Designing a Minibinder for a Putative Quinol Monooxygenase

The binder covers a surface of helices, strands and the N-terminal segment on a putative quinol monooxygenase from Alphaproteobacteria. Charged side chains lie among leucines and aromatic rings there, and the 94-residue minibinder meets them mainly with its second and third helices. All structures and binding outcomes here are computed estimates, and none has been measured.

Target sequence: MMTSDGTQVVHTAHLTCTNDSLVAFRDRLLRHATISQQNEPGCLCFRVHQDVEVKTRFFLLEIYADDAALTAHRESEHYLAFRRDTADQVADRKWWFWTAKN

Starting binder: MLVFNPRERAALVERVSDEFARRVGRFARRLKREARARGLNDPDTDVKIMRAVYRFGRRVGEGLIAELERRGVDPATVAEVKRQLFRLIVQLAN

Folding the sequences together gives this model.
């Protein structure tokens, strides 16, 4: 186990897709969020948000029950498929980990 | 048990993180070079490399943590190292 104390893993990401892939990327990302929540008992939250002005930019909030749950997500076939399917559609990706304070 | 003050803890976290990043980074670069040498530059290969780096990073990190625990490093310091290594695995595997 690589995370501390069995604490929930809070992960956020900013994904920016290319202009010409907007509809395809959005739809694929929403499907990925649904698949993750439906197939991973340890995926407690996977919410997708689109920037109100920069339509190619998305904000993801992901919460996993523990380190093992995030590992299961990152090793899952649906995660790997998402990365393959969107490899050419993502122009920028940034991510952060957080500690819940409540 | 070895109880670290904040300065000692920060120094240990930095040292372990640097060693971790060197080992896992070297592994990632090797895999990328090997793929390039074979002409493999497709998305499937990229994903396989990402997966391999993540798994290798997990193994290296677990070994480093186990060593700290064997030495009797206090739980709070071990927890901080765990958090940092976990962040690094995700970073290096992306």
């Amino acid at each position: 186990m690589m995370t501390s104390d069995g604490t929930q893993v809070v992960h956020t990401a900013h994904l920016t897709c290319t202009n010409d892939s907007l509809v395809a990327f959005r739809d694929r990302l929403l499907r990925h969020a649904t698949i993750s929540q439906q197939n991973e008992p340890g995926c407690l939250c996977f919410r997708v948000h689109q920037d109100v002005e920069v339509k190619t930019r998305f904000f993801l909030l992901e919460i996993y029950a523990d380190d093992a749950a995030l590992t299961a997500h990152r090793e899952s076939e649906h995660y790997l498929a998402f990365r393959r399917d969107t490899a050419d559609q993502v122009a920028d990706r940034k991510w952060w980990f957080w500690t819940a304070k409540n | 048990m070895l109880v670290f003050n904040p300065r000692e803890r920060a120094a240990l976290v930095e040292r372990v993180s640097d060693e971790f990043a060197r080992r896992v980074g070297r592994f990632a670069r090797r895999l990328k070079r090997e793929a390039r040498a074979r002409g493999l530059n497709d998305p499937d290969t990229d994903v396989k490399i990402m997966r391999a780096v993540y798994r290798f990073g997990r193994r290296v990190g677990e070994g480093l943590i186990a060593e700290l625990e064997r030495r009797g490093v206090d739980p709070a310091t071990v927890a901080e190292v765990k958090r940092q290594l976990f962040r690094l695995i995700v970073q290096l595997a992306n």

Edits always refer to binder residues. Each candidate is built from and compared with the baseline, the best design so far.

1. What is Ala79Gln likely to do to binding? Prediction: Likely nothing. Either side chain at this helix 3 position only grazes target Ser4, so glutamine seems to add little. Binder Val90 loses contact with target Trp95 at no evident cost, and the baseline stays.

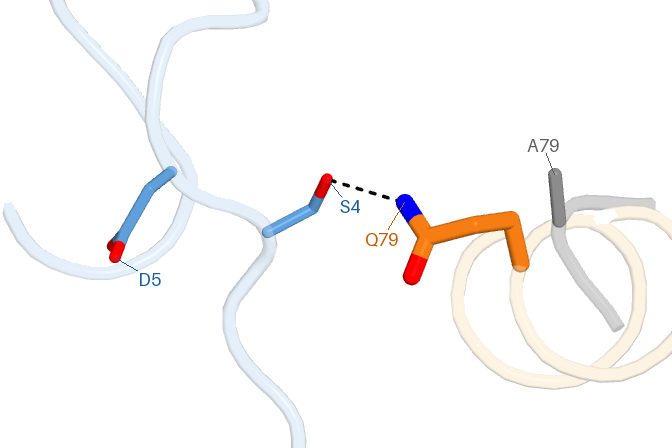
Ala79Gln near target Ser4 and Asp5, with the old side chain gray, the new one orange and target residues blue. In every panel, a dashed line is a polar contact in that particular model; the text counts only contacts that most of the models share.

2. Does Tyr54Ala lose or gain affinity relative to the baseline? Prediction: It loses affinity. The helix 2 tyrosine hydrogen-bonds to target Thr71 and rests against both it and Arg74. With alanine, the binder cannot be placed reliably, perhaps because a methyl group is too short to engage this patch.

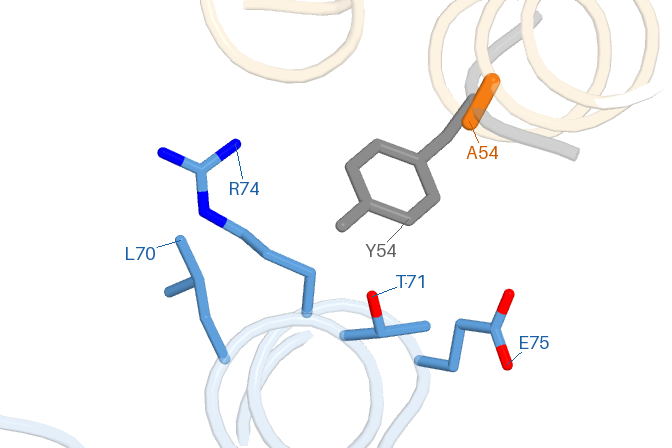
Tyr54Ala with target Leu70, Thr71, Arg74 and Glu75.

3. How does Arg51Phe compare with the baseline in affinity? Prediction: It falls short. This helix 2 arginine forms a salt bridge with target Glu77 and lies against Leu80. The candidate's placement is uncertain, and a rigid, uncharged ring may be a poor substitute for a flexible, positive side chain.

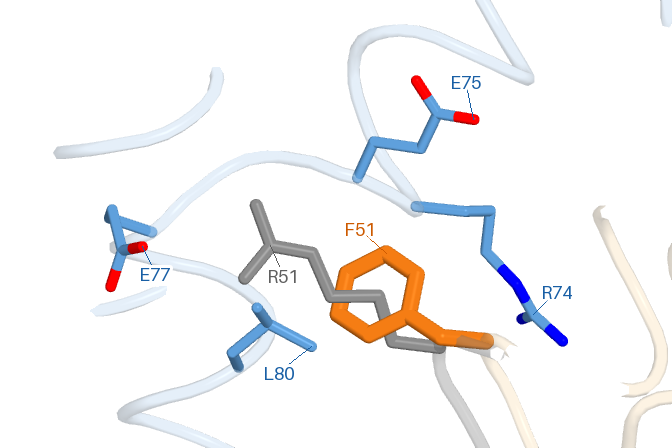
Arg51Phe with target Arg74, Glu75, Glu77 and Leu80.

4. Is Tyr54Glu a better binder, a worse binder, or equivalent? Prediction: A far better binder. Tyrosine's contacts with target Thr71 and Arg74 give way to a salt bridge with Arg74. The charge pairing apparently outweighs packing lost elsewhere, between binder Phe86, Ile89 and Val90 and target Phe97, Met2 and Trp95, respectively. Tyr54Glu enters the baseline.

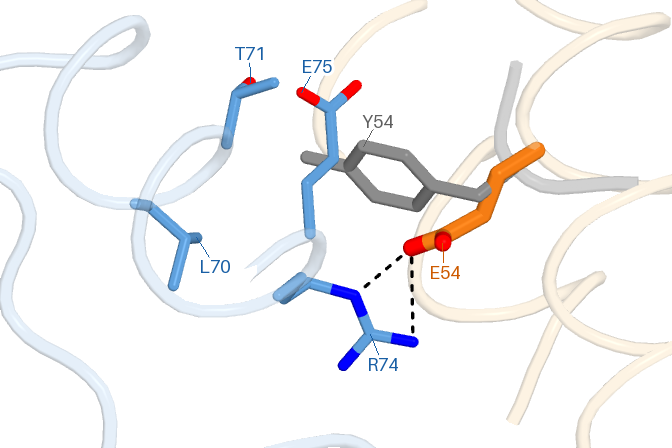
Tyr54Glu with target Leu70, Thr71, Arg74 and Glu75.

5. If we introduce Val90Glu, should the binder improve? Prediction: No, expect a steep decline. From helix 3, valine nestles against target Arg74 and Phe97. Glutamate yields no dependable model of the complex. Although an arginine is nearby, burying a charge beside an aromatic ring probably costs too much.

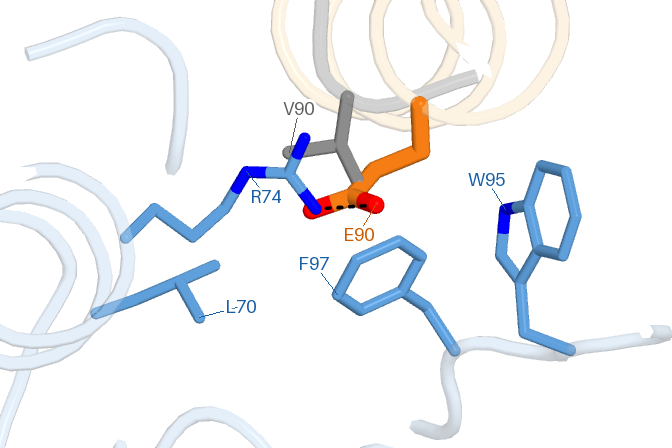
Val90Glu with target Leu70, Arg74, Trp95 and Phe97.

6. With Ala93Gly, does the binder hold the target any differently? Prediction: Yes, its hold weakens. Alanine brushes target Arg74, whereas glycine makes no lasting contact, and binder Leu85 parts from target Met2. Such small contact changes explain little, though glycine may also loosen the end of helix 3.

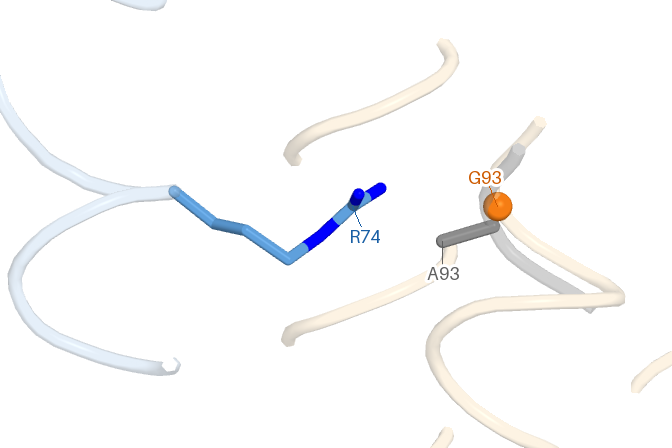
Ala93Gly with target Arg74.

7. What is Val47Tyr likely to do to binding? Prediction: Likely diminish it greatly. This helix 2 valine sits among target Leu80, Arg83 and Arg84, where the arginines' hydrocarbon stems can offer nonpolar surface. Tyrosine leaves the binding arrangement unresolved, suggesting that its ring is too large for the space.

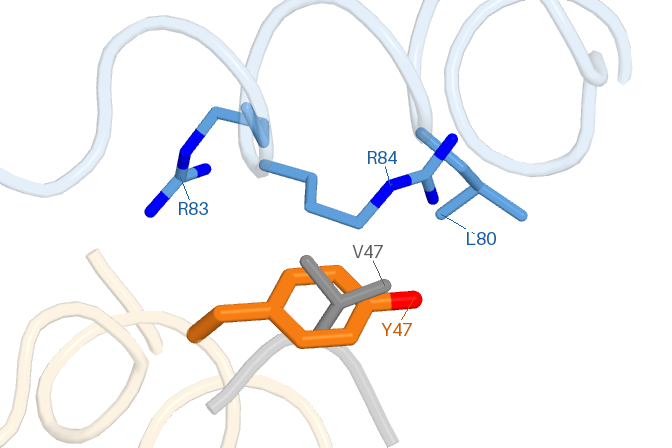
Val47Tyr with target Leu80, Arg83 and Arg84.

8. Does Lys82Ser lose or gain affinity? Prediction: Neither. The helix 3 lysine only skims target Met2 and Thr3, and serine has no consistent partner. Binder Leu85 again leaves target Met2, so these N-terminal contacts appear dispensable. The baseline keeps lysine.

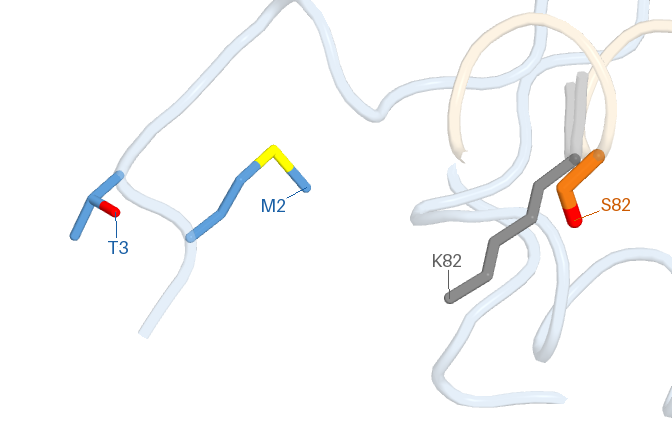
Lys82Ser with target Met2 and Thr3.

9. How does Asp44Met compare with the baseline in affinity? Prediction: It falls far short. The helix 2 aspartate forms a salt bridge with target Arg84, while methionine merely leans on it. Binder Val47 also loses target Leu80, and binder Arg58 loses its salt bridge to target Glu75, suggesting a disturbance along the helix.

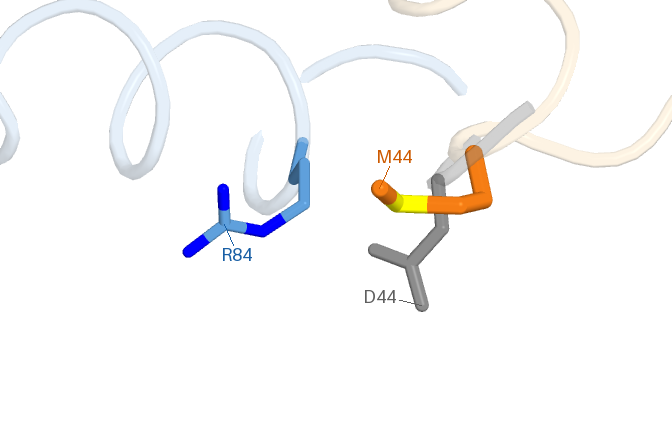
Asp44Met with target Arg84.

10. Is Asp44Gln a better binder, a worse binder, or equivalent? Prediction: A worse binder. Glutamine touches target Arg84 but cannot replace the salt bridge. With both a polar and a nonpolar neutral substitute falling behind, the negative charge seems to be what matters.

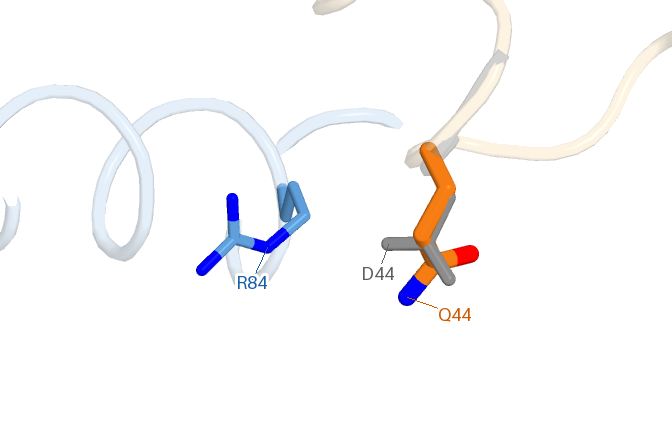
Asp44Gln with target Arg84.

11. If we introduce Arg51Tyr and Lys82Arg together, should the binder improve? Prediction: No, expect a large decline. In the baseline, binder Arg51 lies on target Leu80, and binder Lys82 hardly reaches target Met2 and Thr3. No trustworthy placement emerges for the candidate. The result echoes the earlier ring at position 51, but neither edit is isolated.

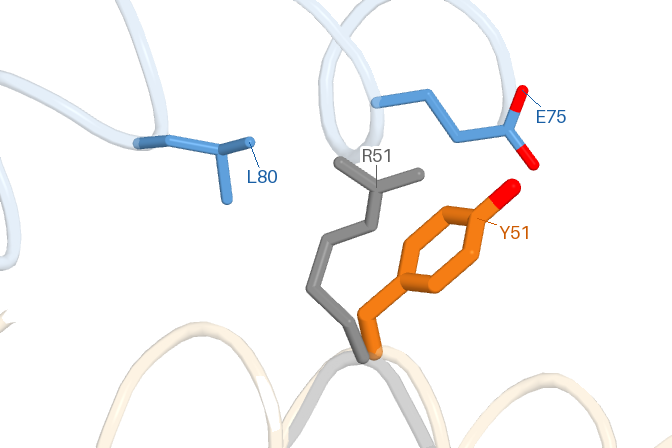
Arg51Tyr with target Glu75 and Leu80.

12. With Phe86Asn and Ile89Tyr, does the binder hold on any differently? Prediction: Yes, less well. On helix 3, phenylalanine covers target Asp67 and Leu70. Asparagine gives up Leu70 and hydrogen-bonds to Asp67 and the target's Met2 backbone. Tyrosine trades isoleucine's faint Met2 contact for a hydrogen bond to target Thr71, and binder Lys82 gains one to the target's Thr3 backbone. These bonds may not repay the lost nonpolar packing, though the edits' effects cannot be separated.

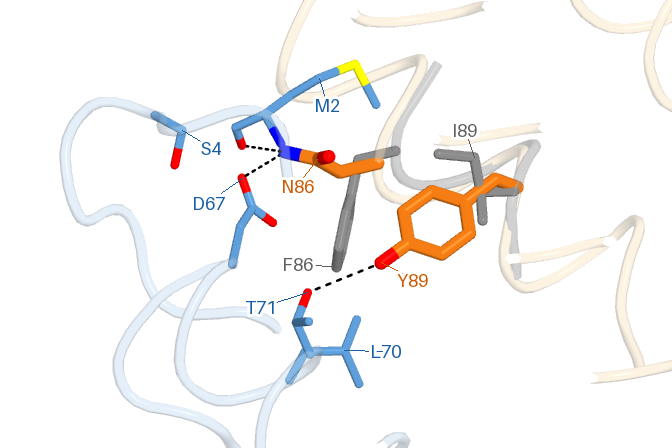
Phe86Asn and Ile89Tyr with target Met2, Ser4, Asp67, Leu70 and Thr71.

13. What is Arg83Lys likely to do to binding? Prediction: Likely nothing. The binder's helix 3 arginine has no regular partner, while lysine forms a salt bridge with target Asp5. Binder Leu85 also slips off target Met2. A new charge pair apparently need not help, and the edit is not kept.

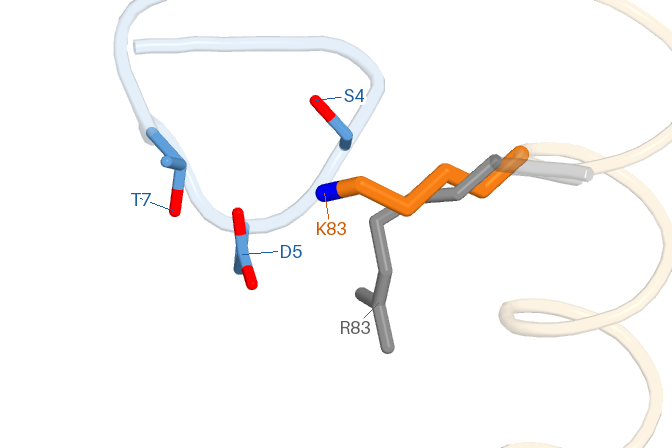
Arg83Lys with target Ser4, Asp5 and Thr7.

14. Does Val47Thr lose or gain affinity? Prediction: It loses a great deal. Valine's fit among target Leu80, Arg83 and Arg84 gives way to an uncertain complex. Threonine has nearly the same shape but replaces a methyl with a hydroxyl, which points to a need for nonpolar character here.

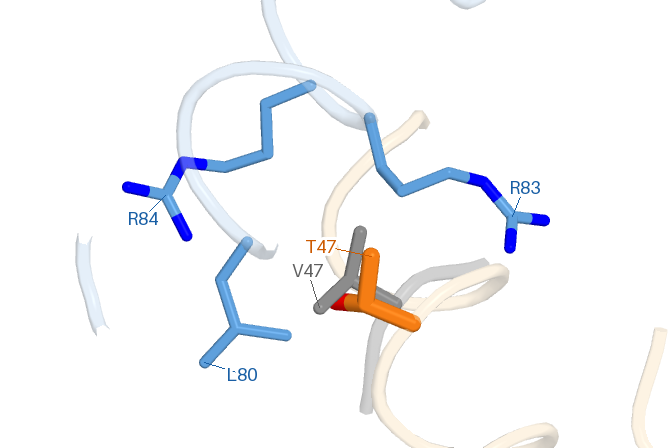
Val47Thr with target Leu80, Arg83 and Arg84.

15. How does Asp46Arg compare with the baseline in affinity? Prediction: It far outperforms it. The helix 2 aspartate makes no sustained contact. Arginine lies against target Ala87, hydrogen-bonds to its backbone and forms a salt bridge with target Asp88, while binder Glu54 gains packing against target Arg74. Longer reach and reversed charge probably both help. Asp46Arg joins Tyr54Glu in the baseline.

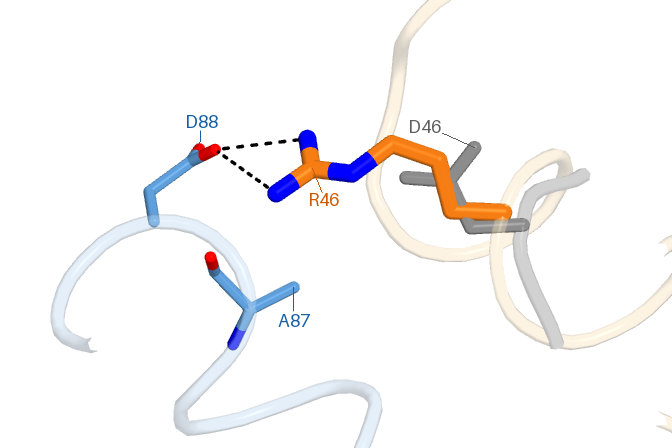
Asp46Arg with target Ala87 and Asp88.

16. Is Val47Ala a better binder, a worse binder, or equivalent? Prediction: A much worse binder. Alanine keeps none of valine's contacts with target Leu80, Arg83 and Arg84, and the binder settles in a different position. A lone methyl group seems too small to fill the site.

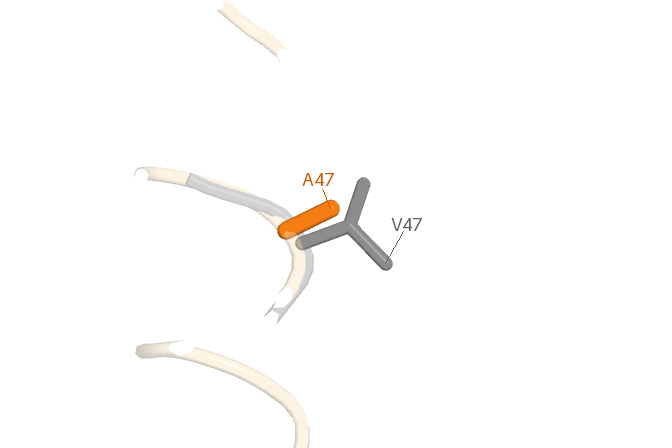
Val47Ala, with the old binder laid onto the new pose and no target residue near enough to draw.

17. If we introduce Pro43Asn, should the binder improve? Prediction: No, expect a sharp decline. The helix 2 proline rests on target Arg84 and Ala87. The candidate docks differently, with asparagine against target Lys94 and Trp96 and hydrogen-bonded to the Trp95 backbone. Proline's compact, rigid ring may help seat the helix.

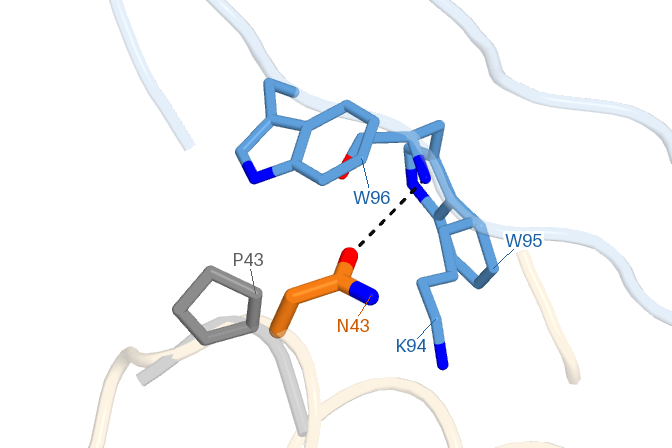
Pro43Asn with target Lys94, Trp95 and Trp96, the old binder laid onto the new pose.

18. With Arg87Phe and Gln91His, does the binder hold on any differently? Prediction: Yes, it holds on better. On helix 3, phenylalanine takes over arginine's contact with target Phe97. Histidine keeps glutamine's packing against target Trp95 and adds a hydrogen bond to it. Binder Arg83 also gains a salt bridge with target Asp67. Rings plausibly suit this aromatic patch, but the credit belongs to the pair, and both edits enter the baseline.

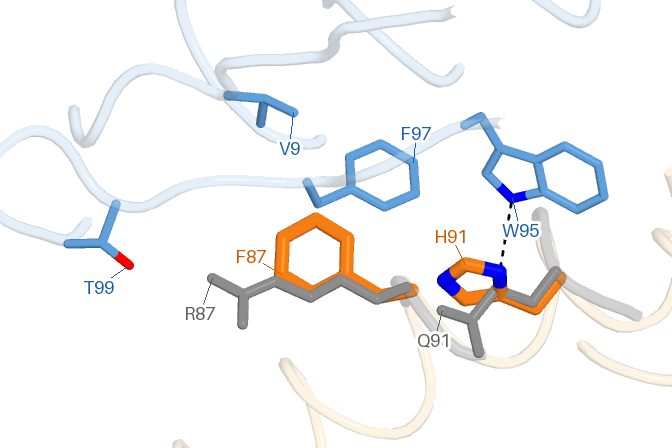
Arg87Phe and Gln91His with target Val9, Trp95, Phe97 and Thr99.

19. What are Met50Tyr and Lys82Arg together likely to do to binding? Prediction: Likely diminish it greatly. The helix 2 methionine lies against target Arg83. Tyrosine touches target Arg74, Tyr79, Leu80 and Arg83 and hydrogen-bonds to Arg74's side chain and backbone. Binder position 82, previously unengaged, now reaches target Met2. The added contacts do not explain the decline, and neither edit can be blamed alone.

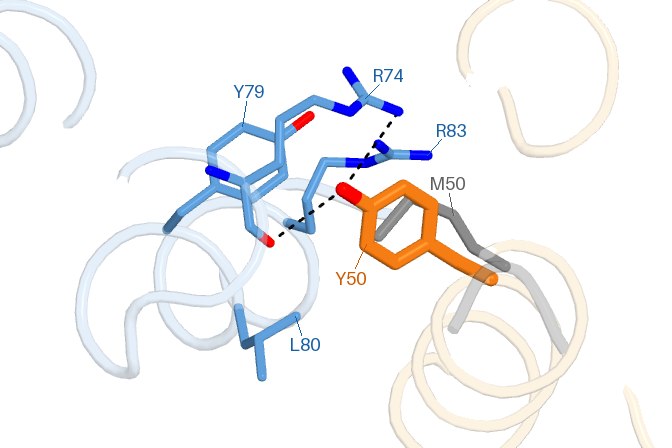
Met50Tyr with target Arg74, Tyr79, Leu80 and Arg83.

The best design overall carries Asp46Arg, Tyr54Glu, Arg87Phe and Gln91His. Its interface is modelled with confidence, and it is predicted to bind far better than the start.

Final binder: MLVFNPRERAALVERVSDEFARRVGRFARRLKREARARGLNDPDTRVKIMRAVERFGRRVGEGLIAELERRGVDPATVAEVKRQLFFLIVHLAN

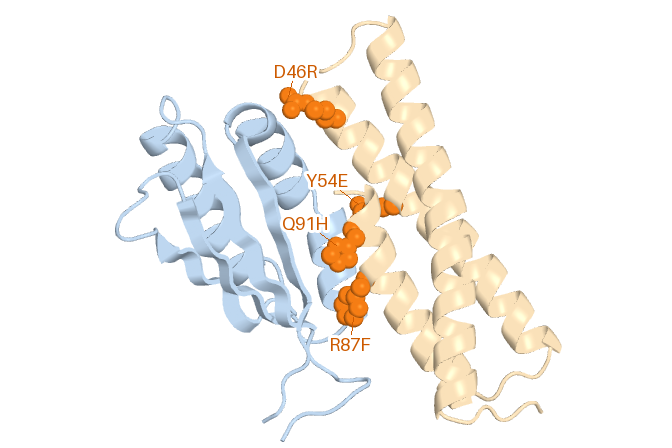
The final complex, with the target pale blue, the binder pale orange and side chains that differ from the start as orange spheres.

Along helix 2, the predictions favor charges matched to the target: binder Asp44 with target Arg84, binder Arg46 with target Asp88, and binder Glu54 with target Arg74. Amid these, binder position 47 calls for a compact nonpolar side chain, with valine far ahead of tyrosine, threonine and alanine. Binder Pro43, Met50 and Arg51 are best retained, although Met50 is tested only in a pair.

Along helix 3, they favor nonpolar and aromatic packing: binder Phe86 on target Leu70, binder Phe87 and Val90 on target Phe97, and binder His91 on target Trp95. The evidence for positions 86, 87 and 91 comes from paired edits. The single edits at binder positions 79, 82 and 83, near the target's N-terminus, change little.

The predictions argue against neutralizing binder position 44, placing a ring at 51, trimming 54 to alanine, or putting glutamate at 90 or glycine at 93. They favor side chains whose size and charge suit their site over those that simply make more contacts.